Editing a minibinder against a Nonomuraea PLAT domain-containing protein

The target is a PLAT domain-containing protein from Nonomuraea, possibly just one domain of it: MAPINRRDPIESIDAHVHTGPDDATAGGGSDAEIYLGLAGREFWLDLPSEDDTEVGQEFHYIYGSGGNTRYPTYNDPRNPKLTFGDLLEHDVYVRMNPSDDWWHAEKVRVVVKGVLGSRATYEALDGGDSQWLGNGPGLIFHLKRTDHNDDGGSETTKV

The starting minibinder is: MSKEELIRKLFEEELRKNGITNFDFNLIESKSSYDNEKYVYVSAEVKDNDNPDKDYVLIYQYYRDDSSDEIKGKIKFARKPKKEE

Predicted starting complex, target first:
């Protein structure tokens, strides 16, 4: 486990996002606006020339250094600068604008890297879980940090 | 005071703390997609009328069955990305 330096500027955010299959009532992909919330900012999940939520596809979003998204000037954790302190003070989540065009989310993994070597990994829907987003099923899900060094680093179900 | 009015007041106070004093928003209620529907999320996409290129989102979470007048969670406040080059 790499130590976190709260003053470490965020250099890049790498997000891997997978769209699950259609079901009997809804297509798995969506044209709705989808955001990654992190460090007190939101970042668009929007790649140029891609159908970002194409069913069965995994897309890789890079914000900041080596960035590959649309609107790279402001879709960037360096503008204005964010730090690992900001990261640790805010929830990490995925949010969809209200829409009846549901999205079937699977396997969300986010890695945050700092200029000075800090790193944090967040995940949701790992291990075969999936979630629909939309006006009916809900507009938000949270990621949990998964690169902790203790037994309670991931959320666990208690009985 | 209703839970909605309490949340609206808290969102307004959070905006003012951040120097945003001329704004418009509507509350949007949704369930939590991940927490087995035990939480209600109230969100607002906020237009800053003094700085029209700046948009924000505020999000508050509470237990579905919570009838108390007390705010027990944190308000999430985030700046939305700008659609420019």

Every structure and binding outcome here comes from prediction rather than measurement.

Does changing the binder's Glu85 to Leu reduce predicted binding? No, binding holds about level. Neither side chain at this last loop position makes steady contact with the target, and the edit is not kept.

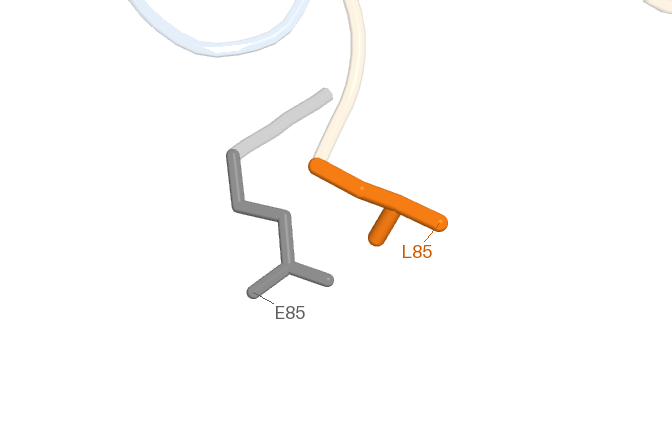
Glu85 to Leu, with the old binder laid onto the new pose, shows the old side chain in gray and the new in orange, with no target residue (otherwise blue) close enough to draw. Only one of the repeated predictions is pictured each time, with dashes for its possible hydrogen bonds; the description keeps to bonds found in a majority of the models.

Can you tell whether Ser30 to Phe improves predicted affinity? Yes, it does. In the binder's first strand, serine rests against the target's Leu139, while phenylalanine reaches Ile140 too. Covering more of this hydrophobic patch probably outweighs the contacts lost elsewhere. Phe30 is carried forward.

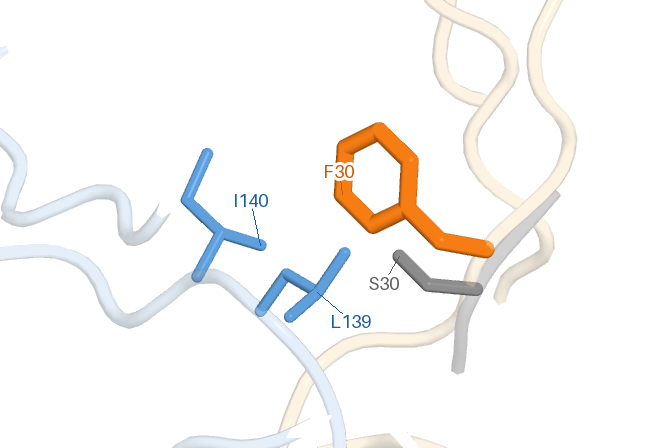
Ser30 to Phe is shown beside target Leu139 and Ile140.

Does the Pro81 to Ser variant hold the target more tightly? Seemingly not; its modelled grip loosens. Proline, in the fourth strand, nestles against target Tyr35, Glu42, Phe43 and Trp44. Serine instead hydrogen-bonds with Glu42, Trp44 and Asn75, which apparently cannot make up for the ring's fit or rigidity. Proline stays.

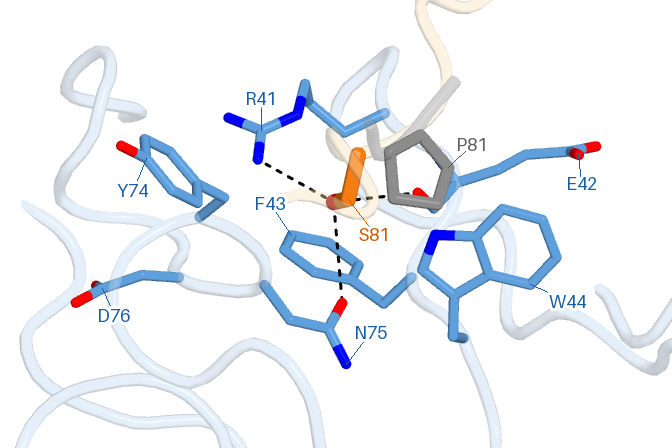
Pro81 to Ser appears among target residues including Glu42, Trp44 and Asn75.

Would you regret ordering Ser33 to Trp? Probably; predicted binding gets worse. This loop serine hydrogen-bonds to the backbone of target Ile140, whereas tryptophan finds no steady partner. The pose shifts, and binder Glu45 loses its salt bridge to target Arg95. Tryptophan may be too bulky here, and it is dropped.

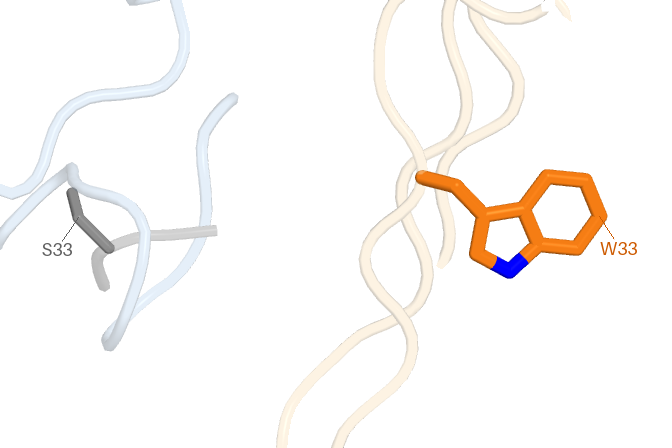
Ser33 to Trp is shown with the old binder laid onto the new pose and no target residue near enough to draw.

Do Ser33 to Asn and Tyr41 to Asn together reduce predicted binding? Yes, they reduce it. Asn33 forms hydrogen bonds along the target's backbone, but Asn41, in the second strand, only grazes target Ile140, where tyrosine lay against both Ile140 and His142. Lost aromatic packing is a plausible cause, though the edits cannot be judged separately. Neither is kept.

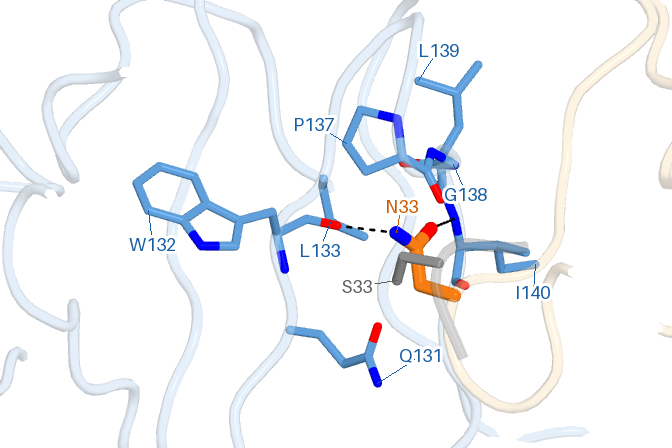
Ser33 to Asn is shown with target Gln131 through Leu133 and Pro137 through Ile140.

Would you say that Phe30 to Met with Lys82 to Leu improves affinity? No, computed affinity drops. Met30 still touches target Leu139 and Ile140, and loop residue 82 still touches target Tyr74. The contacts do not explain the loss, and the pair is set aside.

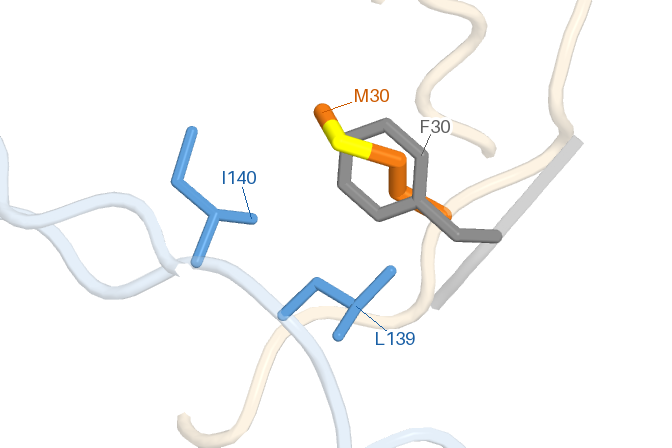
Phe30 to Met appears next to target Leu139 and Ile140.

Does the variant with Asp53 to Ile and Lys54 to Phe hold on more tightly? Seemingly yes, by prediction. Neither charged residue had a steady target contact. Now Ile53, in a loop, meets target Tyr74, and Phe54, in the third strand, lies against target Arg41 and Pro80. Burying more nonpolar surface probably helps, though neither edit can be credited alone. Both join the best design so far.

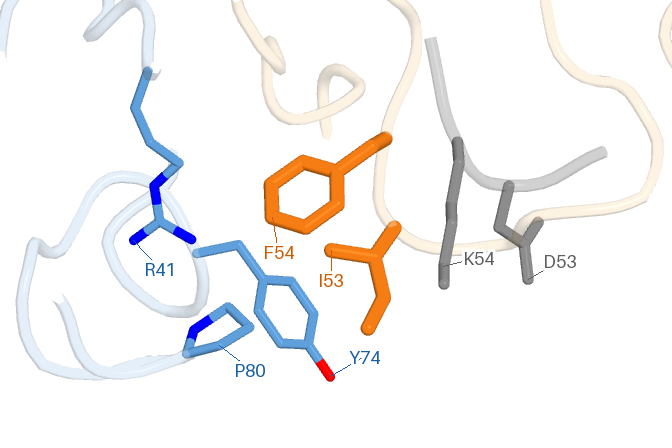
Asp53 to Ile and Lys54 to Phe are shown with target Arg41, Tyr74 and Pro80.

Is Pro81 to Leu an edit you would regret? Probably; predicted binding gets far worse. In the best design so far, proline leans on target Tyr74 while its backbone hydrogen-bonds to target Trp44. With leucine, the binder cannot be placed reliably. Since serine also fares worse, proline's shape and backbone restraint seem to matter more than hydrophobicity alone, and it stays.

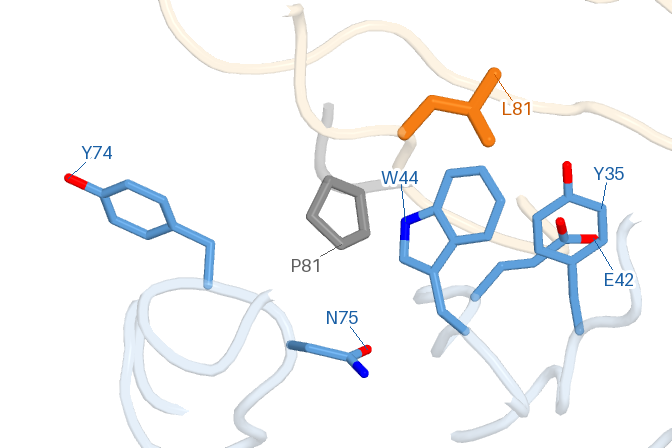
Pro81 to Leu is laid onto the earlier design's pose, near target Tyr35, Glu42, Trp44, Tyr74 and Asn75.

Do Lys31 to Tyr and Val57 to Lys reduce predicted binding? Yes, greatly. The binder's loop residue Lys31 only brushes target Leu139, while Val57, in the third strand, sits against target Glu42 and Arg95. A long, positive side chain near that arginine could be unwelcome, but with paired edits and no trustworthy pose, this is a guess. Both are discarded.

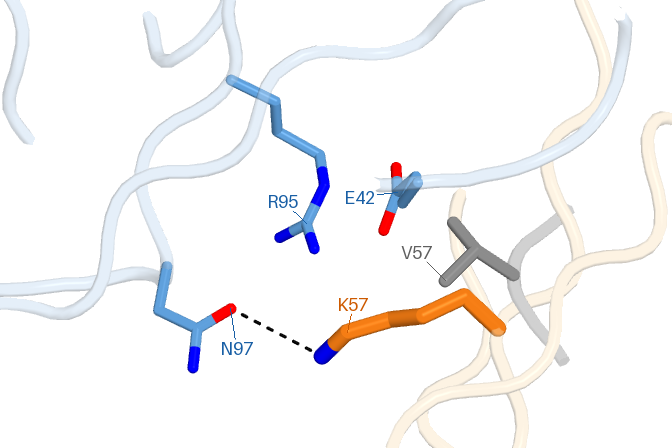
Val57 to Lys is shown with target Glu42, Arg95 and Asn97.

Could you tell me whether Tyr34 to Arg improves affinity? No, predicted affinity is roughly steady. The loop tyrosine contacts target Gln131 and Phe141, while arginine scarcely reaches Gln131. That packing seems to contribute little, but with no gain, tyrosine remains.

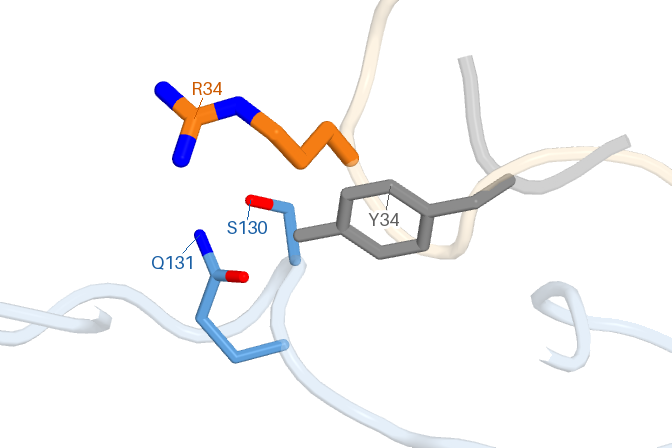
Tyr34 to Arg appears by target Ser130 and Gln131, with the old binder laid onto the new pose.

Does the Phe77 to Tyr variant grip more tightly? Seemingly not; its modelled grip loosens sharply. Either ring at this fourth-strand position only skims target His90. Elsewhere, binder Ile59 loses contact with target Arg95, binder Lys80 with target Glu42, and binder Pro81 its hydrogen bond to target Trp44. The added hydroxyl may disturb how the strand sits, though its direct contacts do not explain so large a loss. Phenylalanine stays.

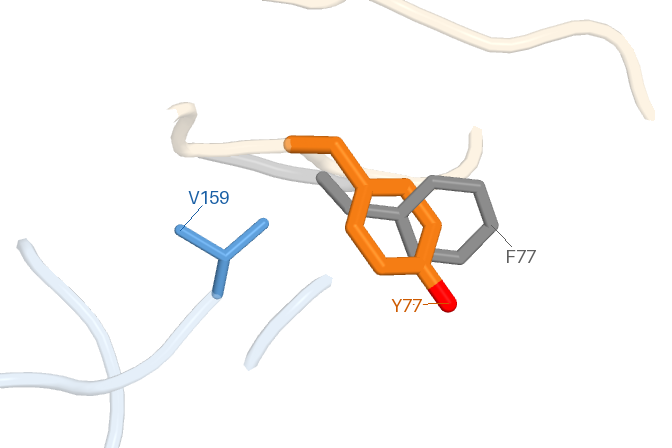
Phe77 to Tyr is shown with target Val159.

Would ordering Ser43 to Leu be cause for regret? No, it improves predicted binding. Serine, in the second strand, has no steady target contact, whereas leucine reaches target Arg95 and Pro98. It plausibly fills a gap against the proline ring and the arginine's hydrocarbon stem. Leu43 is carried forward.

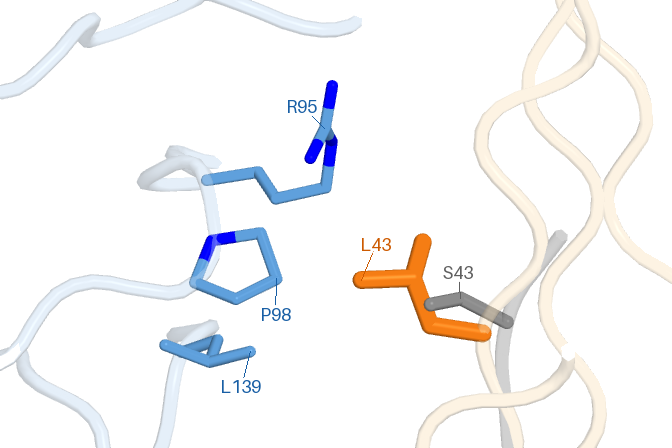
Ser43 to Leu appears with target Arg95, Pro98 and Leu139.

Do Ser33 to Val and Lys80 to Ile reduce computed binding? Yes, they do. Val33 touches target Pro137 but lacks serine's hydrogen bonds to it and to Gln131. In the fourth strand, Ile80 keeps lysine's packing against target Tyr35, Glu42 and Trp44 and removes a like charge near Arg95, but loses the hydrogen bond to Tyr35. Either edit could be responsible, and neither is kept.

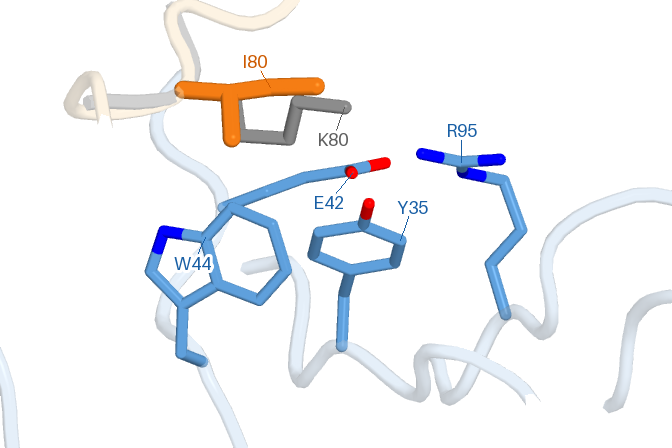
Lys80 to Ile is shown among target Tyr35, Glu42, Trp44 and Arg95.

Can you say whether Ser33 to His improves affinity? No, expected affinity stays about the same. Histidine gives up serine's side-chain hydrogen bonds, but keeps the backbone-to-backbone bond with target Pro137 and rests against that residue. The hydroxyl thus appears replaceable, although serine is retained.

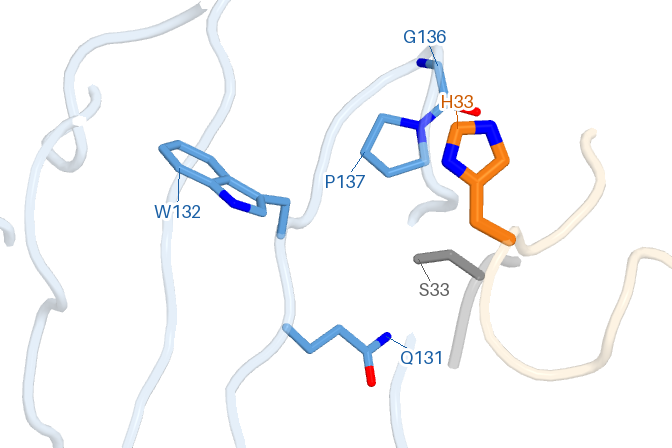
Ser33 to His appears beside target Gln131, Trp132, Gly136 and Pro137.

Does the Lys76 to Ile variant hold the target more firmly? Seemingly not; its predicted grip is far looser. From the fourth strand, lysine forms a salt bridge with target Asp91, hydrogen-bonds to His142 and lies against Tyr93. Isoleucine keeps only the Tyr93 contact, and the pose shifts. Binder Lys74 picks up a bridge to Asp91 without rescuing the design, suggesting that the charge's placement matters. Lys76 stays.

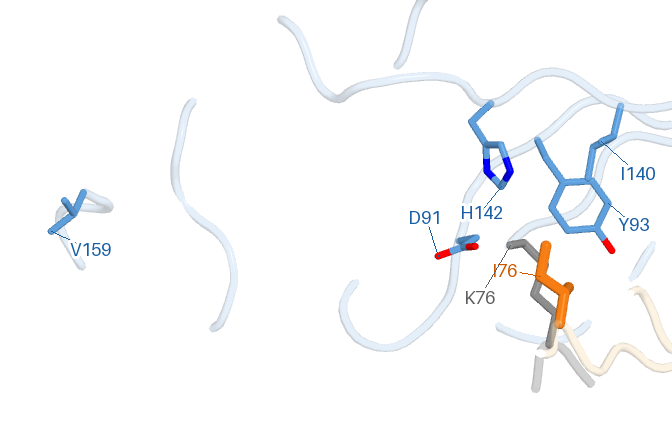
Lys76 to Ile is shown with target residues including Asp91, Tyr93 and His142.

The best design overall carries Ser30 to Phe, Ser43 to Leu, Asp53 to Ile and Lys54 to Phe. It has a confidently modelled interface and is predicted to bind far better than the starting design.

Its sequence is: MSKEELIRKLFEEELRKNGITNFDFNLIEFKSSYDNEKYVYVLAEVKDNDNPIFDYVLIYQYYRDDSSDEIKGKIKFARKPKKEE

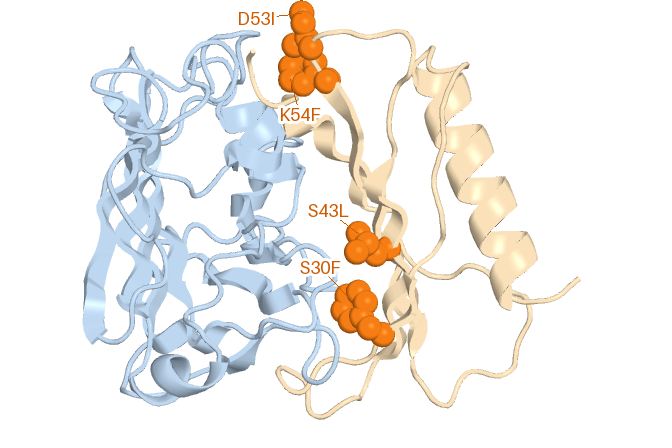
The final complex shows the target in pale blue, the binder in pale orange and the side chains that differ from the start as orange spheres.

Against this target, the predictions favor hydrophobic side chains where polar ones make little contact: binder Phe30 on target Leu139 and Ile140, binder Leu43 on target Arg95 and Pro98, and the binder pair Ile53 and Phe54 on target Tyr74, Arg41 and Pro80. They also favor preserving the binder's fourth strand, where Arg79 pairs backbone to backbone with target Gly40 and Glu42. Keep lysine at 76 for the target's Asp91, phenylalanine at 77 and proline at 81.

The binder's loop tolerates His33 or Arg34, but Trp33 is disfavored. Evidence for keeping its Tyr41, Val57 and Lys80 is less certain, since it comes from paired edits. Overall, the predictions favor adding nonpolar contact while leaving the Lys76 salt bridge and the fit of Pro81 undisturbed.